A phenylalanine on a helix of PilT, the bacterial twitching motility protein, offers its aromatic ring to CDR2 of our starting nanobody. Aliphatic, polar and charged side chains share the site with it.

Target: MKLLLDTHAFLWWITGSEHLSEPARAAIADGANEVYFSAASGWELAIKASLGRVVLPDALEEFMSEQLATNGFDVLPIHLRHALGVRGLPDLHRDPFDRILIAQAIAEGMSLVSGDPRITQYRADVLW

Starting nanobody: EVQLVESGGGLVQAGGSLRLSCVASGIKLIDPPMAWYRQPPGNERDWVATILGSWTFYADSVKGRFTVSRDNAKNTLYLQMNSLEPEDTATYYCWDYEYDIWGQGTLVTVSS

Predicted structure:
Amino acid sequence: MKLLLDTHAFLWWITGSEHLSEPARAAIADGANEVYFSAASGWELAIKASLGRVVLPDALEEFMSEQLATNGFDVLPIHLRHALGVRGLPDLHRDPFDRILIAQAIAEGMSLVSGDPRITQYRADVLW
Amino acid sequence: EVQLVESGGGLVQAGGSLRLSCVASGIKLIDPPMAWYRQPPGNERDWVATILGSWTFYADSVKGRFTVSRDNAKNTLYLQMNSLEPEDTATYYCWDYEYDIWGQGTLVTVSS
């Protein structure tokens, strides 16, 4: 399976949080699955850090690269087809980062790993 | 409603120490990213320290002097500040990534 992590699922995985569901943990841990981290989630993290008016920890980019490599996660860039695919999503909620993740999951045939009940209402394949 | 409340600020002499607390209410603090920021008088808010699970990160200006930690059982984020300098004078805020909220701030004044 190809898995796309939402931003919270990624953070909960790398911290070992109990918030990550048992099915999500098992799926991410399964070496037969390809696990992706979206550039959109990287952008969300960068924006939230910059709202504090401070450059992220010494090397956010370096920290992220280490975590992606250590966990064997691939980066999914944002392509134009992903961005335009947002237009076809029903107007169920307004978070632009969630909407681009949903569009990417649909376009790339990935299962979106998310515990947000609002995301499960889309036609995307959601694992939690 | 989710709230963060800082405490532990005050007046301290240069070279002294303070421990700030940030207590969350309306949520459980379970390993979300959290941070301390400070706003010196008349200046913009600056990043101080971040905690993410077991990882801690510090601004260069406070490395070796400040330690961020978290007690999930007490729903509290801490900032231990040692070897304080007058330049550390600021209102200190805690921030929570999950809810994108700030506390009200606690004033730290370091006298020469």
């Amino acid at each position: 399976m190809k898995l796309l992590l939402d931003t919270h699922a990624f953070l909960w995985w790398i911290t070992g949080s109990e918030h990550l569901s048992e099915p999500a943990r098992a799926a991410i841990a399964d070496g037969a699955n390809e696990v992706y981290f979206s550039a959109a989630s990287g952008w969300e993290l960068a924006i939230k850090a910059s709202l504090g008016r401070v450059v992220l920890p010494d090397a956010l980019e370096e920290f992220m690269s280490e975590q992606l490599a250590t966990n064997g996660f691939d980066v999914l860039p944002i392509h134009l087809r992903h961005a335009l695919g947002v237009r076809g999503l029903p107007d169920l909620h307004r978070d632009p980062f969630d909407r681009i993740l949903i569009a990417q999951a649909i376009a790339e045939g990935m299962s979106l790993v998310s515990g947000d009940p609002r995301i499960t209402q889309y036609r995307a394949d959601v694992l939690w | 409603e989710v709230q963060l409340v800082e405490s532990g600020g005050g007046l301290v002499q240069a070279g002294g120490s303070l421990r700030l607390s940030c207590v969350a209410s309306g949520i459980k603090l379970i390993d979300p990213p959290m941070a301390w920021y400070r706003q010196p008088p008349g200046n913009e808010r600056d990043w101080v320290a971040t905690i993410l699970g077991s990882w801690t990160f510090y601004a260069d200006s406070v490395k070796g002097r400040f330690t961020v930690s978290r007690d999930n059982a007490k729903n509290t984020l801490y900032l231990q500040m040692n070897s304080l300098e007058p330049e550390d004078t600021a209102t200190y805020y805690c921030w929570d990534y999950e809810y994108d909220i700030w506390g009200q701030g606690t004033l730290v004044t370091v006298s020469s």

However plausible, all structures and binding effects here are computed rather than measured. Numbering is sequential along each chain, not by an antibody scheme.

That phenylalanine, target F63, meets binder L52, W55 and F57. CDR1 reaches target L11 and H19, while CDR3 covers the area around target H8 and K48. Each step is compared with the baseline, the best design so far.

We begin with G53T+W95D. Binder G53 grazes target T15, and W95 rests against target K48. Computed binding goes down sharply, and no reliable pose emerges. Glycine's position may lack room for threonine, or aspartate may be too small to replace the indole, despite the nearby positive charge.

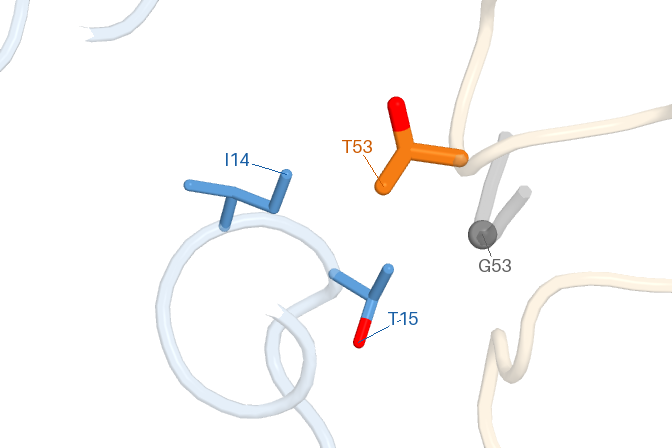
G53T beside target I14 and T15, with the old side chain gray, the new one orange and target residues blue. Only one of the repeated predictions is pictured each time, with dashes for its possible hydrogen bonds; the discussion ignores those that don't recur across predictions.

Step 2 is G53L+W55Y+F57I. Besides the glycine near target T15, it changes W55, which touches target I14, F63 and Q67, and F57, which also meets F63. The modelled interface deteriorates severely, leaving the nanobody's placement uncertain. Shrinking both aromatic partners of F63 is a plausible cause, as is crowding at position 53.

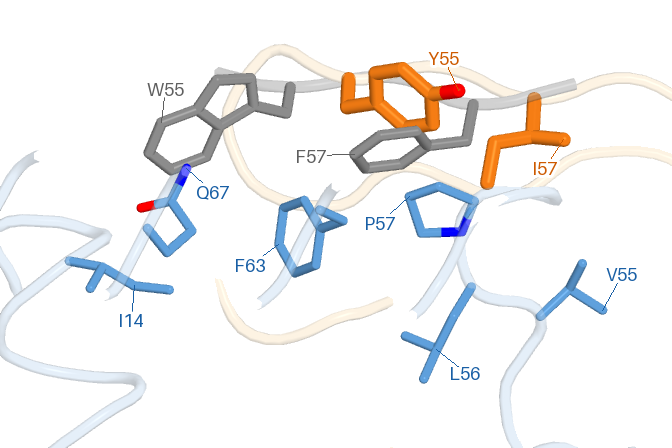
W55Y+F57I near target I14, P57, F63 and Q67.

In I30Y+F57I, the outgoing isoleucine lies against target H19 and the phenylalanine against target F63. The pair is predicted to diminish binding greatly. There are no trustworthy new contacts to inspect, but a second setback involving F57I suggests that a ring is useful there.

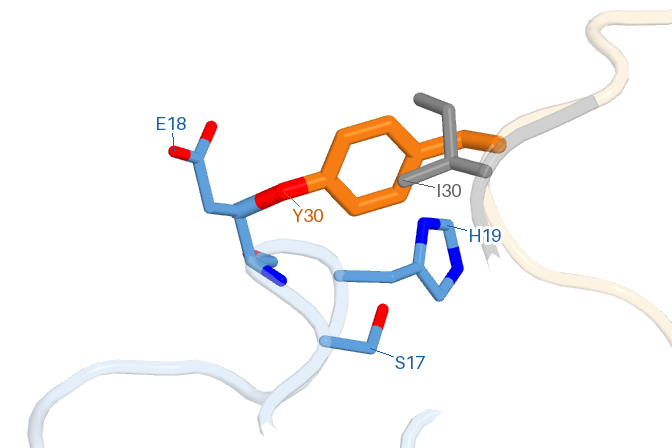
I30Y beside target S17, E18 and H19.

Step 4, I30K+D31Y+W95D, replaces the partners of target H19 (I30) and K48 (W95), plus D31, which brushes target T15 and S17. The modelled interaction gets much weaker, with no dependable pose. Putting charges at two hydrophobic contact positions may cost more in lost hydration than it returns.

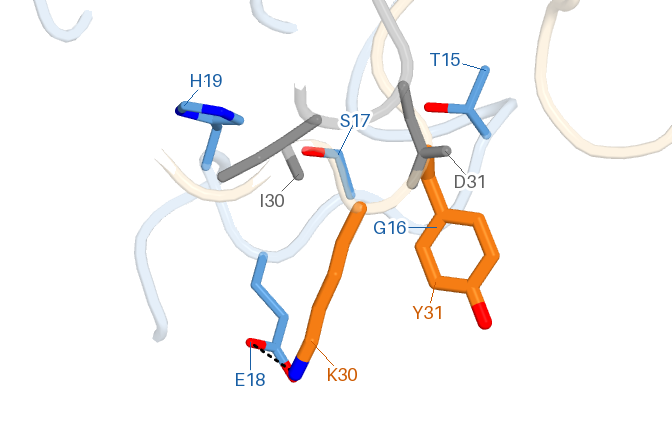
I30K+D31Y along the target stretch from T15 to H19.

Next comes T50D+Y97W+E98R. Binder T50 has no consistent partner and E98 touches target H8, while Y97 sits among target L11, L45 and K48 and hydrogen-bonds to E44. Computed binding goes far down, and the complex is poorly defined. Tryptophan may fit the tyrosine's space badly, though either charge change could be responsible.

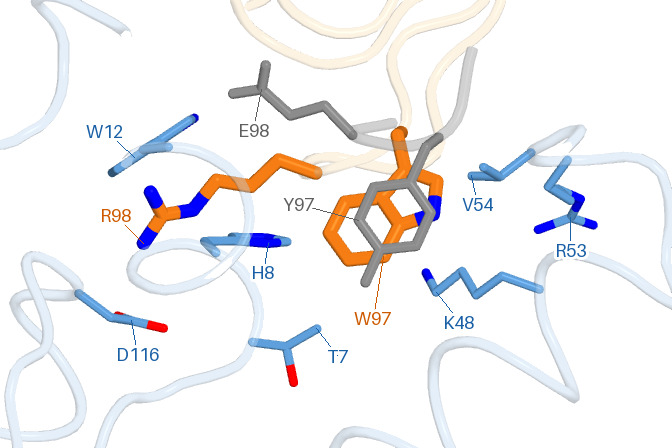
Y97W+E98R with target H8, W12, K48 and V54.

Step 6 is P33V+F57W+E98F, at positions touching target L11, F63 and H8, respectively. The modelled interface improves, and this becomes the baseline. Binder W57 keeps target F63 and adds L56 and P57, while F98 spans target H8 and W12. V33 has no lasting contact, so the new rings probably supply the gain by burying more nonpolar surface. Elsewhere, binder L29 picks up target E18 and H19, and P32 picks up target W12, while binder I30 and W95 lose their packing against target H19 and K48.

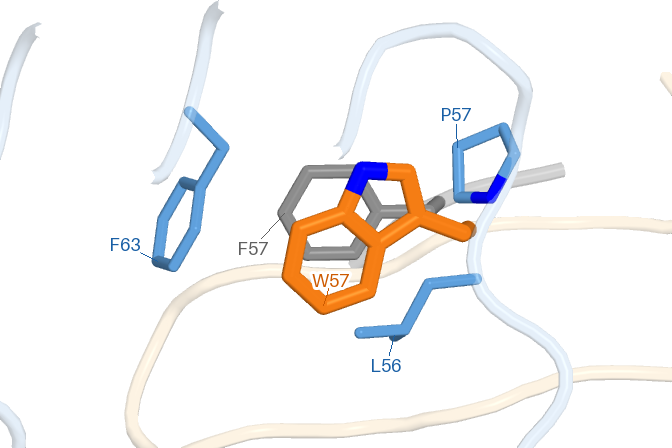
F57W beside target L56, P57 and F63.

From there we try D31G+P32L+D100E. Binder D31 skims target H19, P32 nestles against target W12, T15 and S17, and D100 forms a salt bridge with target R53. Predicted binding diminishes steeply, and no credible arrangement is found. Adding glycine while removing proline may loosen CDR1, and glutamate, though still negative, changes the reach of the charge.

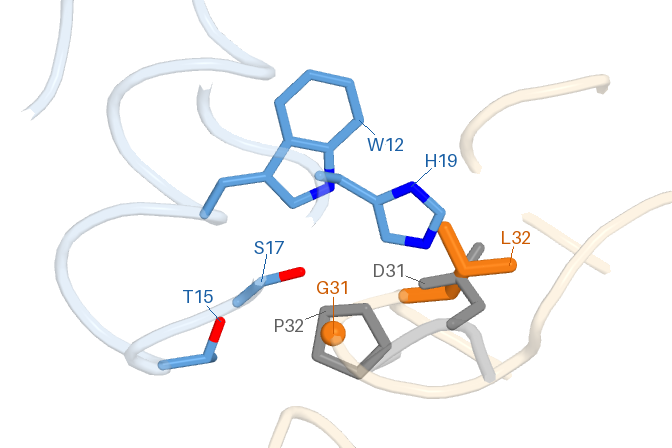
D31G+P32L near target W12, T15, S17 and H19.

Step 8 is T50V+Y97L+F98A. Binder T50 hydrogen-bonds to the backbone of target V55. Y97 contacts target H8, L11, K48 and V54, with a hydrogen bond to K48, and F98 covers target H8 and W12. The modelled interaction gets weaker. Valine, lacking a hydroxyl, loses the backbone bond; L97 touches target L45 and K48, and A98 keeps only H8. Contacts also shift in CDR1 and CDR2. Lost hydrogen bonds and reduced aromatic coverage likely account for the decline.

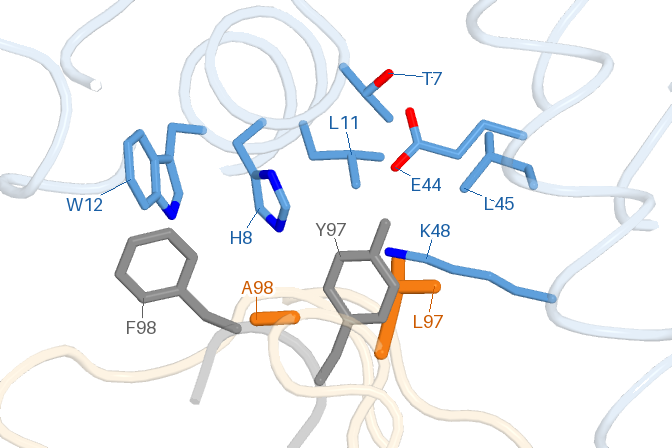
Y97L+F98A among target H8, W12, L45 and K48.

W55R+W57F+Y97F alters three aromatics: W55 on target F63 and Q67, W57 on target L56, P57 and F63, and Y97, bonded to target K48. The modelled interface deteriorates badly, with no clear pose. Since F57 served in the starting design, suspicion falls more on the charge at 55 or the missing hydroxyl at 97.

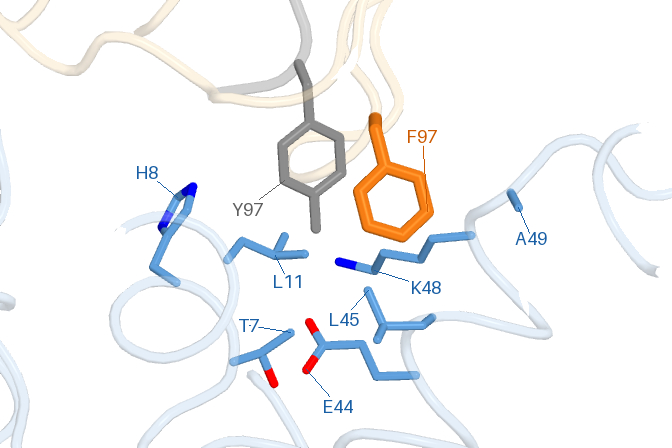
Y97F with target L11, E44, L45 and K48.

Step 10, P32T+W57E+Y97L, changes the proline on target W12, the tryptophan on target F63 and the tyrosine on target K48. Computed binding goes down heavily, and the placement is unreliable. L97 was compatible with a defined complex in step 8, which points toward the lost proline or a carboxylate facing a hydrophobic patch.

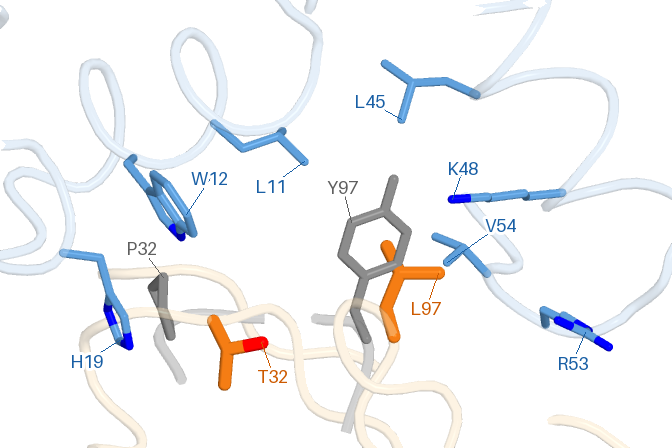
P32T+Y97L laid onto the earlier design's pose, near target L11, W12 and K48.

With P32L+T50W+D100Y, we replace the residues that engage target W12, the V55 backbone and R53, respectively. The modelled interaction becomes far weaker, and its geometry is unresolved. Tryptophan may be too bulky for threonine's place, and tyrosine cannot keep a salt bridge, but these effects cannot be separated from losing the proline.

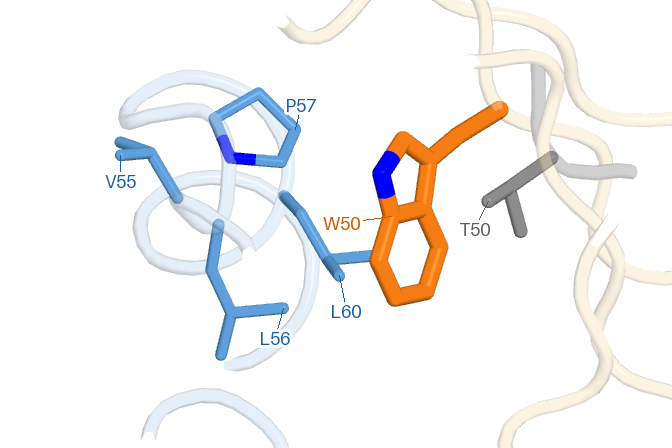
T50W beside target V55, L56 and P57.

Step 12 is L29I+D31E+F98Y. Binder L29 lies on target E18 and H19, D31 only just reaches H19, and F98 meets target H8 and W12. The set is predicted to boost binding and joins the baseline. I29 and Y98 retain their predecessors' partners, and I29 adds a backbone hydrogen bond to target H19. Binder E31 now presses against H19 and hydrogen-bonds to both it and target W12. Its extra methylene plausibly brings the carboxylate within range of their ring nitrogens, although no variant isolates that mutation.

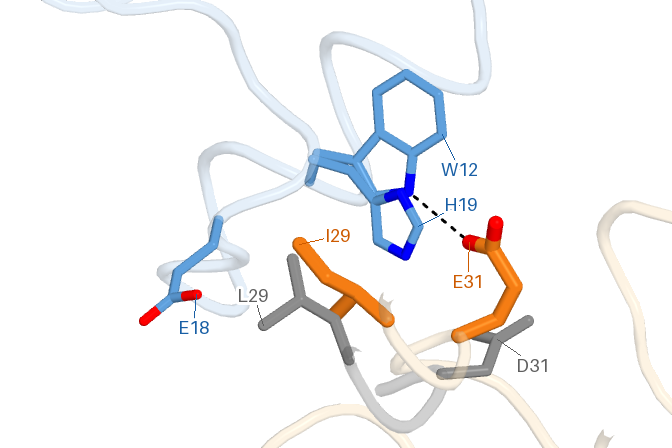
L29I+D31E with target W12, E18 and H19.

Now consider I29L+L52P+Y58F. Binder I29 holds target E18 and H19, L52 contacts target I14, T15 and F63, and Y58 has no regular partner. Computed binding goes down drastically, without a convincing pose. Leucine at 29 was tolerated earlier, so proline is the likeliest cause: it removes a hydrophobic contact group and may distort CDR2.

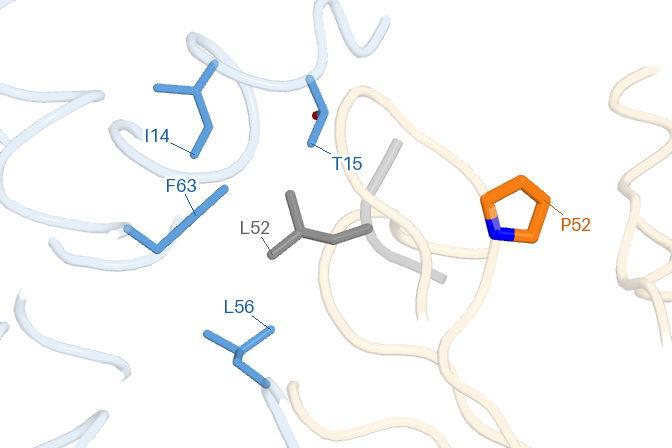
L52P laid onto the earlier design's pose, near target I14, T15 and F63.

Step 14 is G53R+Y97F+Y98L. The glycine lightly touches target T15, Y97 meets target H8, L11, L45, K48 and V54, and Y98 rests on target H8 and W12. The modelled interface deteriorates greatly, leaving no interpretable contacts. Every replacement at 53 or 97 has accompanied a decline, suggesting tight space at one and a preference for tyrosine at the other, though other mutations always came along.

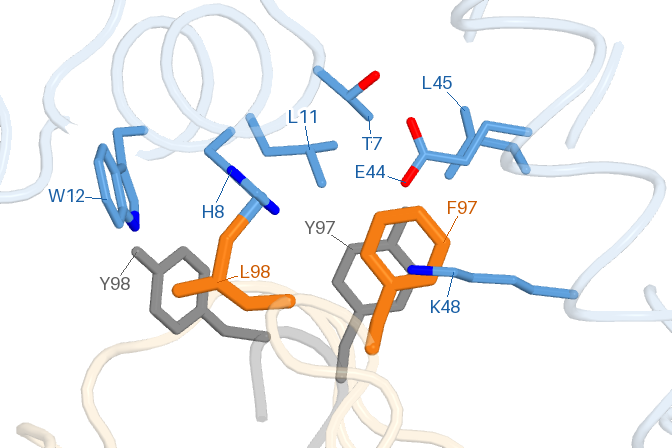
Y97F+Y98L among target H8, W12, E44 and K48.

In V33F+Y58W, the old valine makes glancing contact with target L11, and the tyrosine has no stable contact. The modelled interaction gets stronger, and both mutations are carried forward. Binder F33 bridges target L11 and V54, and Y97 regains its hydrogen bond to target E44. The new ring probably fills a hydrophobic gap. W58 finds no steady partner, so contacts do not explain any contribution it makes.

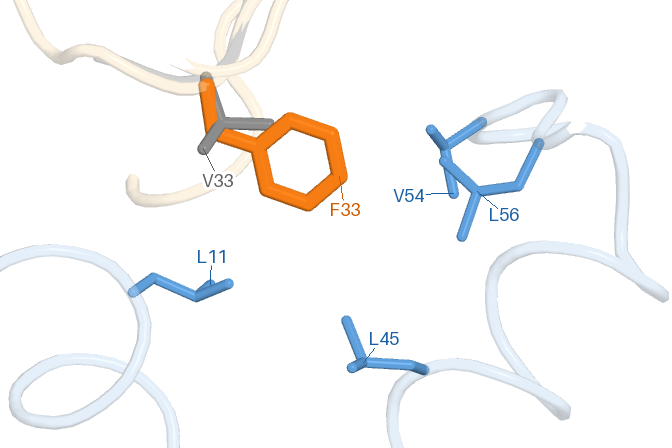
V33F near target L11, L45, V54 and L56.

Step 16, W58Y+Y98F, changes that partnerless tryptophan and the tyrosine on target H8 and W12. Together they are predicted to diminish binding substantially. Y58 remains unengaged, while F98 keeps both partners and adds target L11. In CDR1, E31 gains target T15 and S17, but I29 loses E18 and H19, including its hydrogen bond. Local contacts do not explain so large a drop, and both incoming residues appeared in earlier baselines; an indirect shift of CDR1 may be involved.

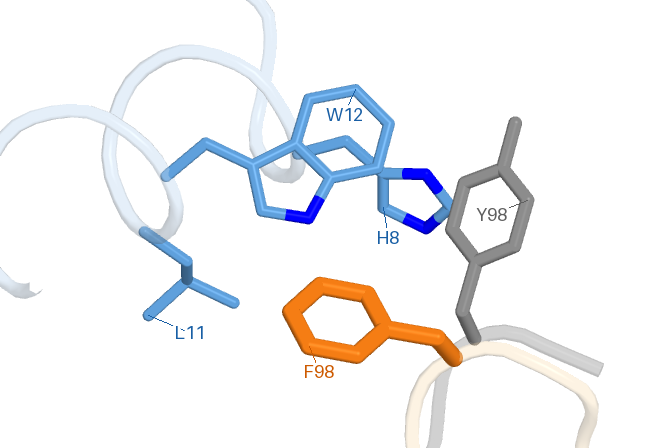
Y98F beside target H8, L11 and W12.

The best design is therefore the one from step 15, carrying L29I+D31E+P33F+F57W+Y58W+E98Y. Its predicted binding is far stronger than at the start, and its interface is modelled with confidence.

Final nanobody: EVQLVESGGGLVQAGGSLRLSCVASGIKIIEPFMAWYRQPPGNERDWVATILGSWTWWADSVKGRFTVSRDNAKNTLYLQMNSLEPEDTATYYCWDYYYDIWGQGTLVTVSS

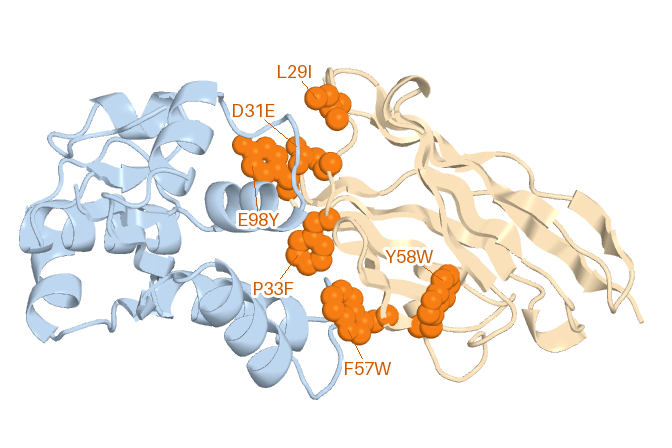
The final complex, with the target pale blue, the binder pale orange and side chains that differ from the start as orange spheres.

The predictions favor broad hydrophobic and aromatic coverage of this target. Binder L52, W55 and W57 surround target F63, F33 spans target L11 and V54, and Y98 covers target H8 and W12. Binder Y97 lies against target L11, L45 and K48 while bonding to E44, and W95 meets target R53 and V54. In CDR1, I29, P32 and a long acidic side chain at 31 suit the region from target W12 to H19. A small hydroxyl at binder 50 and aspartate at 100 complement the target's V55 backbone and R53.

Because mutations came in groups, the cautions are inferences. The predictions disfavor enlarging binder G53, removing P32, putting proline at 52, replacing Y97, and exchanging the interface's aromatic rings for small or charged side chains.